The target is a thioredoxin family protein from Leeia: MFRIPSLTAVLLTLPLWLMSQMAHALEIKPYSAATLQTLQAEGKPVAVHFHADWCPTCRAQSLSFQAMKQDTQLKDVTLLVANYDTEAALKQRMQIRAQSTVVVFRGKHETARQGGYTEVAPLKTALLTAVAH

The starting binder is an antibody Fv: VH: EVQLVESGGGLVQPGGSLRLSCAASGYTFSNYVINWVRQAPGKGLEWVGWISFSSGKKTYAADFKRRFTFSLDTSKSTAYLQMNSLRAEDTAVYYCAKVSSGLFSRKDFKIVWGQGTLVTVSS VL: DIQLTQSPSSLSASVGDRVTITCSASQDIGNLLNWYQQKPGKAPKVLIYFASWLDSGVPSRFSGSGSGTDFTLTISSLQPEDFATYYCQQGHGTPYTFGQGTKVEIK

Structure prediction before any mutation:
Amino acid sequence: MFRIPSLTAVLLTLPLWLMSQMAHALEIKPYSAATLQTLQAEGKPVAVHFHADWCPTCRAQSLSFQAMKQDTQLKDVTLLVANYDTEAALKQRMQIRAQSTVVVFRGKHETARQGGYTEVAPLKTALLTAVAH
Amino acid sequence: EVQLVESGGGLVQPGGSLRLSCAASGYTFSNYVINWVRQAPGKGLEWVGWISFSSGKKTYAADFKRRFTFSLDTSKSTAYLQMNSLRAEDTAVYYCAKVSSGLFSRKDFKIVWGQGTLVTVSS
Amino acid sequence: DIQLTQSPSSLSASVGDRVTITCSASQDIGNLLNWYQQKPGKAPKVLIYFASWLDSGVPSRFSGSGSGTDFTLTISSLQPEDFATYYCQQGHGTPYTFGQGTKVEIK
């Protein structure tokens, strides 16, 4: 005999599922020139992470960014993951000299540039420089 | 468990050449880097450079760039350090160190050193 | 090149002592600093990655802290097996560099 969950239990399960799908936090996407150009033209907060699979620092940073996907303070920020080994034009334009560099923009204006930090707190602080207020 | 074994050290005259090997055994991730580090007798540690097993990308400390060459044999899980035009100041224990990282947690990060191989450059 | 300066260069301590070793970088290196232990005739062994990440199997009496330019390795209660030379190493920029070492000796 199946028992229908109480009205209270149904409401609690539904909001949790909906909050997960409705909650905006850090969006992480592969870099493309078109994506960066669009976000910058729209004045949106965007950061570029110069990542290489052989780079332990880059992998440690990625663990921290994944943890930030649940942080609603970053709901409007997009992180674009650029391949450090292949994005020669982007590296030249942004003057990137090392893998693991994170460059942060509000629209077309660079608001932060950070290398050498792998923990959530300093990385989040850098990302928040692009967020209004 | 990953183990690294260096070999190929020995006595060589100034101006000579020597090839060191760094053989990896045990479980091996494809996305790792081999660093070469040397230690002269009674001295500290000096970084020589690194090579990536996944990409073949190499970086050398400036003092070694013209005389030392890294290479790989991926079928043998072995990195090589070719040393040419050796000088007395190249006398040292040479280590390889594997730096690897996983996808899921901090516990997947590993730095493993080999036992070292002694290179003596003397007349 | 990024210079790392360890302090002290050597120290004498008794079993059970709290030992603190510092490493200062000539520029901001974030938290990209490793600590190694080396015993005579042996290869270095990593203790700590990224300033504070204790390697698997390293006793919890070892800890690391710091970021930017100033870093600390702490041994909370020195054990007989901890008498060794300790090196810091930066991974921020090539060439990677090591501190000069700190020798920890029995008093």

The site spans a target loop carrying D53 and W54, the helix that follows with P56, T57, R59, A60 and L63, and nearby loops holding D85, Q99 and G115 to E119. At the start, VH surrounds W54 and reaches the helix, while VL meets the helix and the G116 to E119 stretch.

Binder residues always carry VH or VL here, and unprefixed residues are the target's. Numbering runs sequentially along each chain, without an antibody scheme. All structures and outcomes are computed, with no affinity measurements behind them. Each round mutates the working design, the best so far.

Round 1: what does VH W50→G + VL F50→T + VL Y96→T do? VH W50 rests against W54, VL F50 covers T57, A60 and T118, and VL Y96 grazes Q99.

Prediction: The variant ranks far worse and cannot be placed reliably on the target. Removing three aromatic rings probably leaves too little surface to meet the site, though their separate costs are unknown.

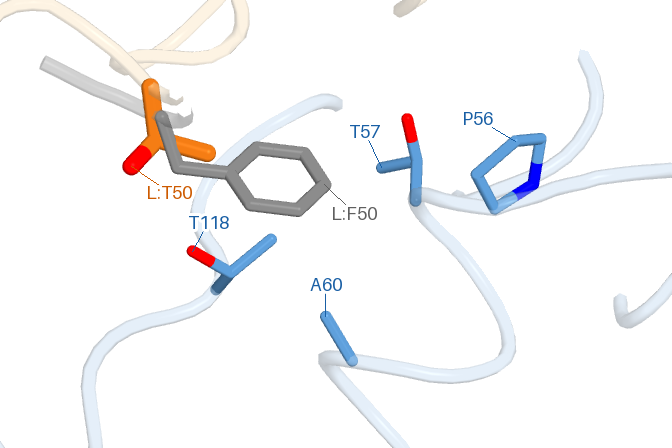
VL F50→T beside target P56, T57, A60 and T118, with the old side chain gray, the new one orange and the target's residues blue. Throughout, dashed lines are the polar contacts of just the one model drawn; some don't hold up in repeat predictions, and the text doesn't count them.

Round 2: how about VH F104→L + VH F109→I + VL N31→R? VH F104 brushes L63, and VH F109 lies against P56, R59 and A60. VL N31 hydrogen-bonds with G116 and T118.

Prediction: The predicted effect is strongly negative, and the binding geometry becomes uncertain. Arginine may be too long to reproduce asparagine's close hydrogen bonds, and isoleucine lacks a flat face for the helix.

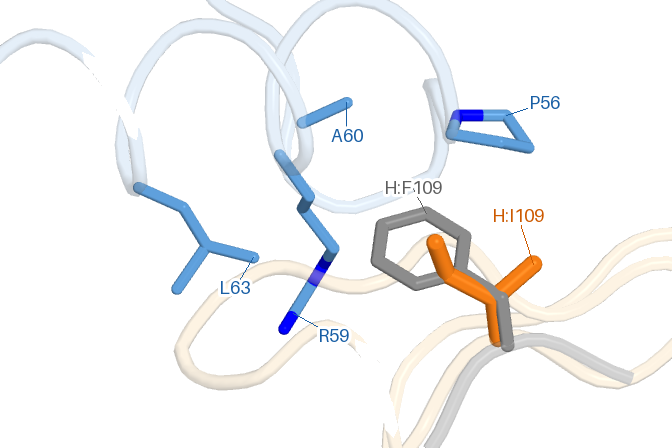
VH F109→I, overlaid on the earlier pose, near target P56, R59, A60 and L63.

Round 3: what follows from VH K57→R + VH L103→F + VH F104→E + VL T94→M? VH K57 contacts W54 and forms a salt bridge with D85. VH L103 skims R59 and L63, VH F104 skims L63, and VL T94 has no consistent contact.

Prediction: This set ranks better and becomes the working design. VH F103 lies across P56, R59, A60 and L63, with a backbone hydrogen bond to R59, while VH E104 only grazes the helix. VH R57 keeps the lysine's contacts and also presses against D85, and VL M94 reaches W54. Fuller nonpolar cover of the helix and tryptophan plausibly outweighs the packing lost between VH S52 and W54, and between R59 and both VH S101 and VH F109.

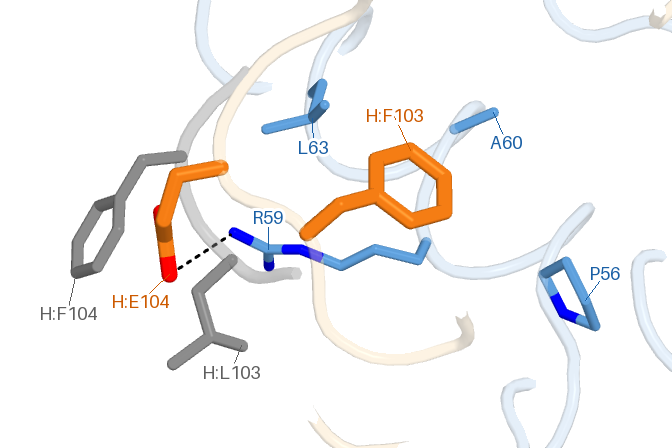
VH L103→F + VH F104→E with target P56, R59, A60 and L63.

Round 4: how does VH S101→W + VH E104→L + VL L32→R + VL G91→H fare? VH S101 sits against W54 and P56, and VL L32 against T57 and G116. VH E104 lightly touches R59 and L63, as VL G91 does T57.

Prediction: The combination is predicted to weaken binding sharply, and no dependable model of the complex emerges. Tryptophan may not fit the space serine occupied, and arginine may bury a charge where leucine sat.

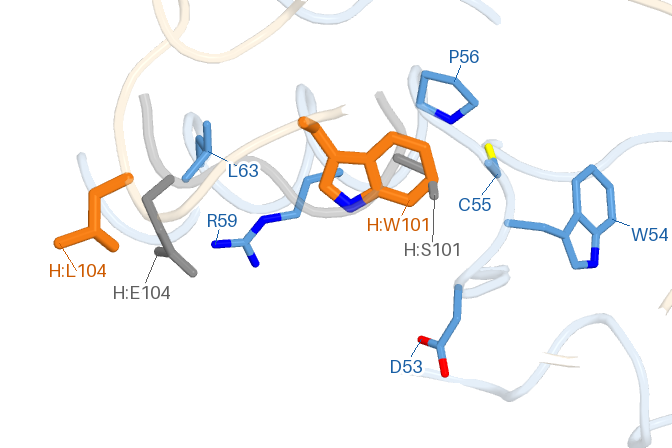
VH S101→W + VH E104→L, overlaid on the earlier pose, near target D53, W54, P56, R59 and L63.

Round 5: what happens with VH V33→A + VH R57→G + VL G30→T? Both VH residues lean on W54, and VH R57 also pairs with D85. VL G30 skirts G115, G116 and Y117.

Prediction: It ranks far worse, with its placement unresolved. The VH mutations trim side chains around W54 and remove the charge facing D85, a likely cost. Threonine could also crowd the target loop.

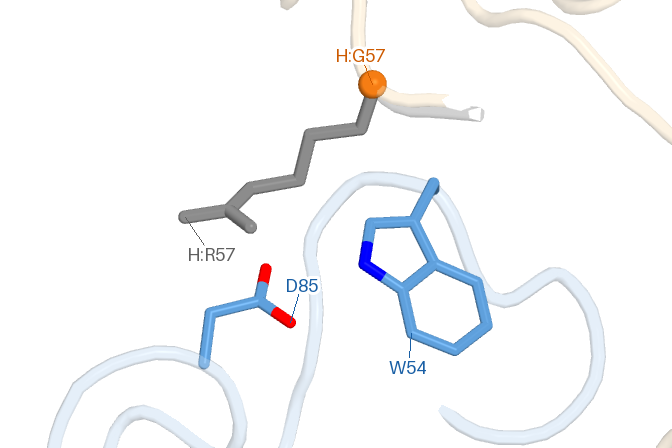
VH R57→G, overlaid on the earlier pose, with target W54 and D85.

Round 6: what is the effect of VH N31→S + VH R57→K + VH F103→P? VH N31 has no stable contact in the working design, VH R57 engages W54 and D85, and VH F103 spans the helix from P56 to L63.

Prediction: These mutations are predicted to be deleterious. VH S31 meets D53 and VH F109 gains R59 and A60, but VH K57 loses D85 and VH P103 hardly reaches R59. Proline offers neither a broad aromatic face nor a backbone NH, which may explain the lost helix contacts.

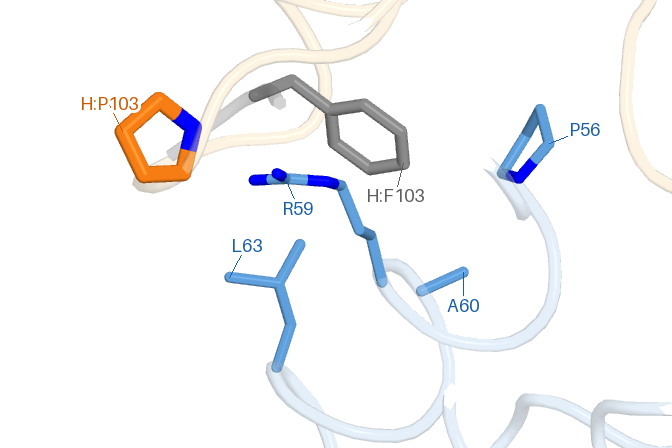
VH F103→P with target P56, R59, A60 and L63.

Round 7: where does VH R57→K + VH F103→V + VH E104→K + VL G91→E lead? VH R57 meets W54 and D85, and VH F103 covers the helix. VH E104 brushes R59 and L63, and VL G91 brushes T57.

Prediction: The variant ranks worse. This time lysine keeps the D85 salt bridge, so that pairing does not require arginine. VH V103 retains just a faint touch on R59, while VH K104 and VL E91 stay marginal. Losing the ring is a likely cause, and a positive charge near R59 may add to it.

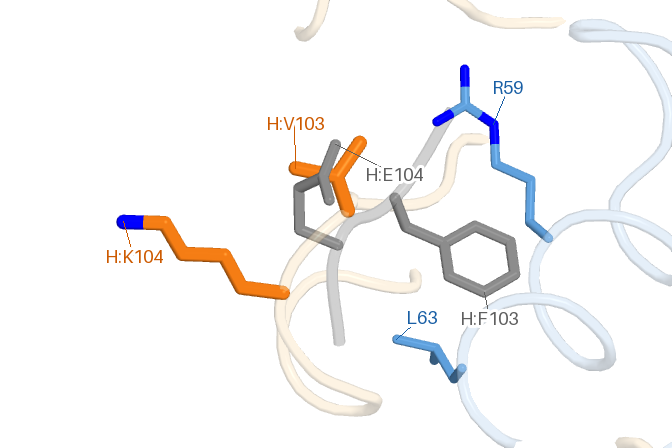
VH F103→V + VH E104→K near target R59 and L63, with the old binder overlaid on the new pose.

Round 8: what comes of VL L32→P + VL S52→K + VL G91→L? VL L32 contacts T57 and G116, VL S52 has no regular partner, and VL G91 just reaches T57.

Prediction: The set is predicted to strengthen binding and is carried forward as the working design. VL P32 keeps the leucine's partners, VL K52 grazes E119, and VL L91 grazes T57 and Q99. The clearer gains are nearby: VL D28 settles against Y117, VL N31 against T118, and VL H92 makes a backbone hydrogen bond to Q99. Adding proline and replacing glycine both restrict a backbone, so the VL loops may be held in a better-fitting shape.

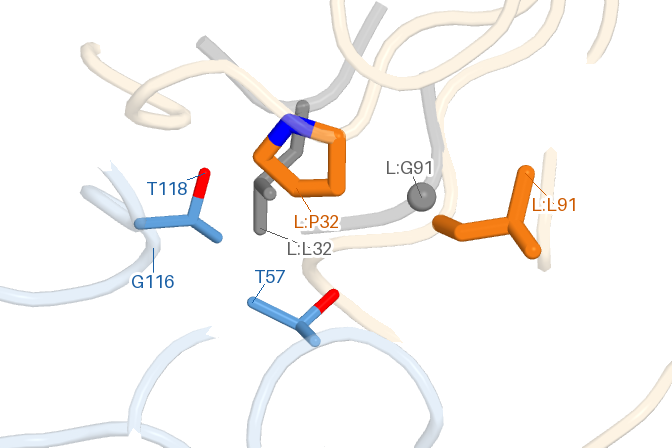
VL L32→P + VL G91→L with target T57, G116 and T118.

Round 9: how about VH S101→I + VL G30→L + VL F50→Y? VH S101 now hydrogen-bonds to the D53 backbone and touches W54. VL G30 skirts G115 to Y117, and VL F50 rests on P56, T57, A60 and T118.

Prediction: The predicted effect is negative and large, leaving no trustworthy pose. Isoleucine cannot supply serine's hydroxyl, and all three mutations add bulk where room may be scarce.

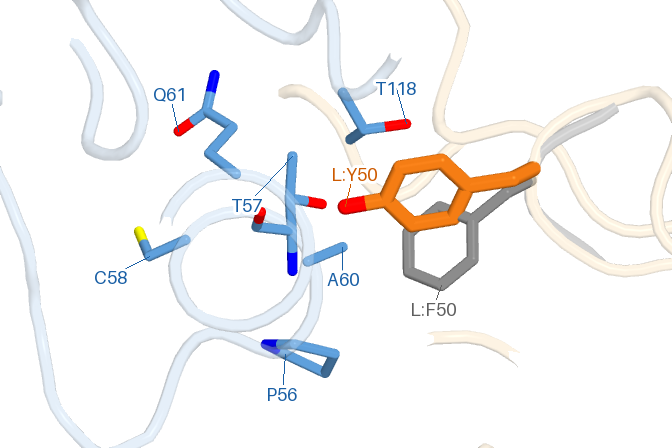
VL F50→Y, overlaid on the earlier pose, among target P56, T57, C58, A60, Q61 and T118.

Round 10: what does VH F103→V + VL K52→Y + VL H92→G + VL M94→F do? VH F103 covers the helix, and VL K52 grazes E119. VL H92 engages Q99 and G115, while VL M94 lies against W54.

Prediction: It ranks far worse. VL Y52 meets E119 and VL F94 keeps W54, but VH V103 only skims the helix and VL G92 loses contact. Also gone are VH S101's hold on D53 and W54 and a salt bridge that VH E104 makes with R59 in the working design. The new VL rings apparently cannot offset such widespread losses.

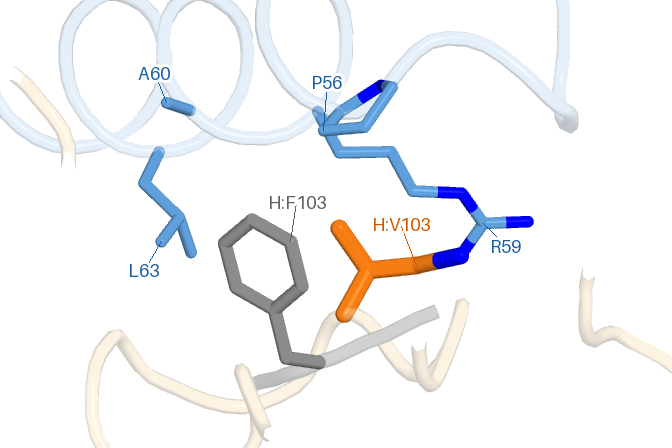
VH F103→V with target P56, R59, A60 and L63.

Round 11: how does VH F103→Q + VH S105→M + VL Y96→S compare? VH F103 lies along the helix, VH S105 brushes L63, and VL Y96 lightly touches W54 and Q99.

Prediction: Binding is predicted to weaken greatly. VH M105 takes up R59, A60 and L63, but VH Q103 makes only glancing contact and VL S96 has no stable partner. VH S101's contacts and the VH E104 salt bridge disappear again. A nonpolar side chain further along the loop does not seem to substitute for the ring here.

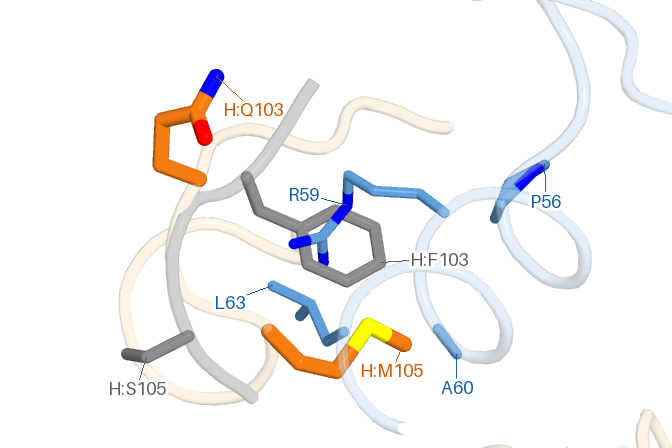
VH F103→Q + VH S105→M with target P56, R59, A60 and L63.

Round 12: what about VH R57→K + VH F103→V + VL P32→L + VL G93→D? VH R57 holds W54 and D85, VH F103 the helix, and VL P32 both T57 and G116. VL G93 makes no lasting contact.

Prediction: This is predicted to be highly deleterious, and the complex is too uncertain to read contacts from. Losing the ring while reverting two accepted mutations may loosen both chains' fit, and the aspartate's role is unknown.

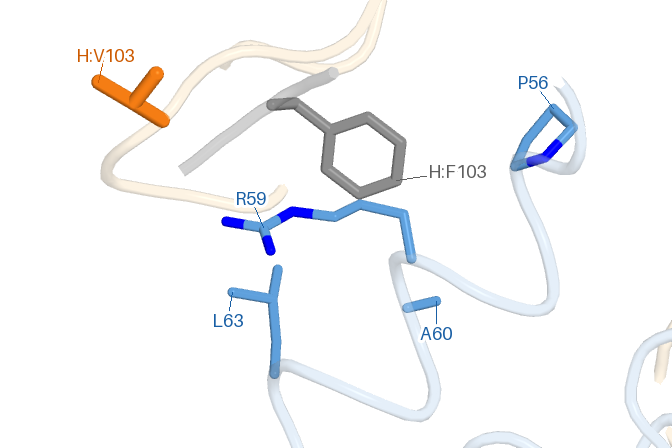
VH F103→V, overlaid on the earlier pose, beside target P56, R59, A60 and L63.

Round 13: what results from VH W50→Y + VH F103→V + VL G30→L + VL N31→T? The VH rings contact W54 and the helix, respectively. VL G30 skims G115 to Y117, and VL N31 hydrogen-bonds with G116 and T118.

Prediction: With no reliable placement, the variant ranks far worse. Tyrosine is still aromatic and threonine still polar, but their shapes may not reproduce the old contacts. The valine or leucine could equally be responsible.

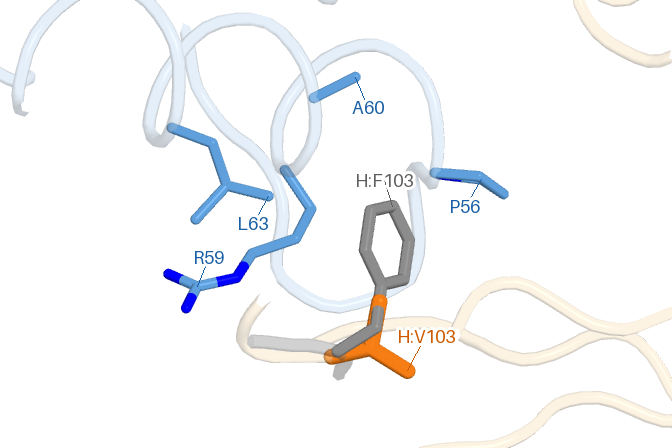
Target P56, R59, A60 and L63 around VH F103→V, overlaid on the earlier pose.

Round 14: how does VL I29→L + VL G30→A + VL F50→H fare? VL I29 and VL G30 graze G115 and G116, the latter also Y117. VL F50 covers P56, T57, A60 and T118.

Prediction: Modest as these mutations look, their predicted effect is strongly negative, and the pose is unresolved. Histidine may be too polar for this patch, or the other two mutations may distort the loop that presents VL N31.

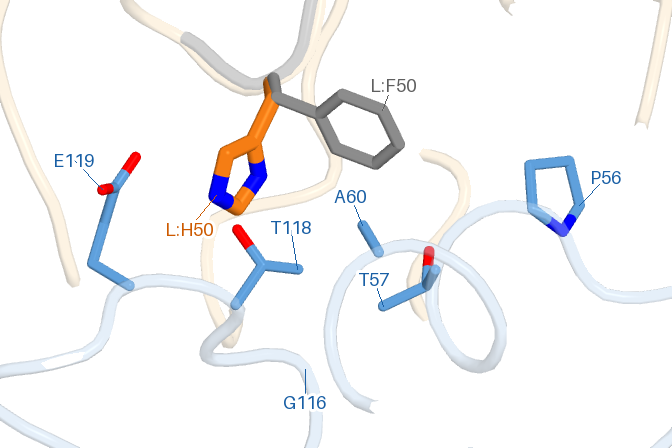
VL F50→H, overlaid on the earlier pose, with target P56, T57, A60, G116, T118 and E119.

Round 15: what happens with VH W50→I + VH F103→Y + VL F50→M? VH W50 leans on W54, VH F103 on P56, R59, A60 and L63, and VL F50 on P56, T57, A60 and T118.

Prediction: The set ranks far worse. VH I50 and VL M50 scarcely reach the old partners, and VH Y103 shifts to S62. Other VH residues pick up P56 and R59, but VH S101's contacts and the VH E104 salt bridge are lost. Aliphatic side chains seem to fill the rings' places poorly, and tyrosine's hydroxyl may not suit phenylalanine's seat.

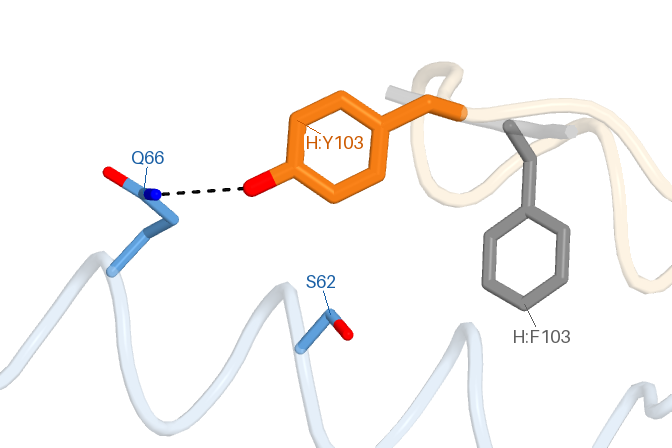
VH F103→Y near target S62 and Q66, with the old binder overlaid on the new pose.

The best design overall comes from round 8 and ranks far better than the start. It carries VH K57→R + VH L103→F + VH F104→E + VL L32→P + VL S52→K + VL G91→L + VL T94→M.

Its sequence is: VH: EVQLVESGGGLVQPGGSLRLSCAASGYTFSNYVINWVRQAPGKGLEWVGWISFSSGRKTYAADFKRRFTFSLDTSKSTAYLQMNSLRAEDTAVYYCAKVSSGFESRKDFKIVWGQGTLVTVSS VL: DIQLTQSPSSLSASVGDRVTITCSASQDIGNPLNWYQQKPGKAPKVLIYFAKWLDSGVPSRFSGSGSGTDFTLTISSLQPEDFATYYCQQLHGMPYTFGQGTKVEIK

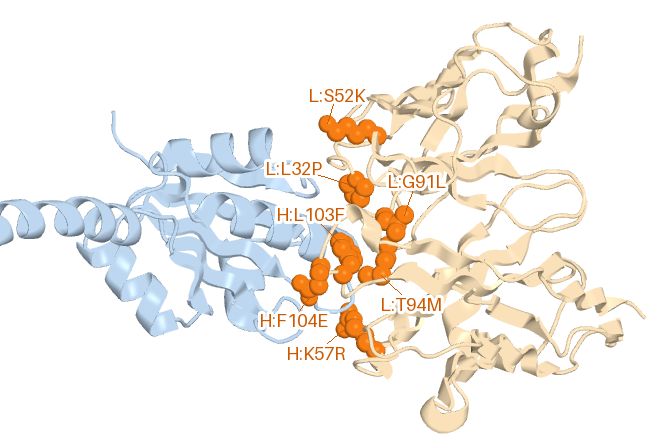
The whole final complex, with the target pale blue, the binder pale orange and side chains that differ from the start as orange spheres.

What does this target want from a binder? Mutations always come in groups here, so each position's preference is an inference. On the helix, the predictions favor phenylalanine at VH 103 and VL 50, supported by VH F109 on P56 and an acidic VH E104 opposite R59. Around W54 they favor a nonpolar enclosure of VH V33, VH W50 and VL M94, with a positive VH R57 reaching D85 and a small VH S101 hydrogen-bonding to the D53 backbone.

Along G115 to E119, the predictions favor a close fit and hydrogen bonds from VL D28, VL N31 and VL W53, with compact VL G30 and VL P32 alongside and VL H92 reaching Q99. They disfavor combinations that replace the central aromatic rings, even with similar ones, add bulk at VH 101 or VL 30, or give up the asparagine at VL 31.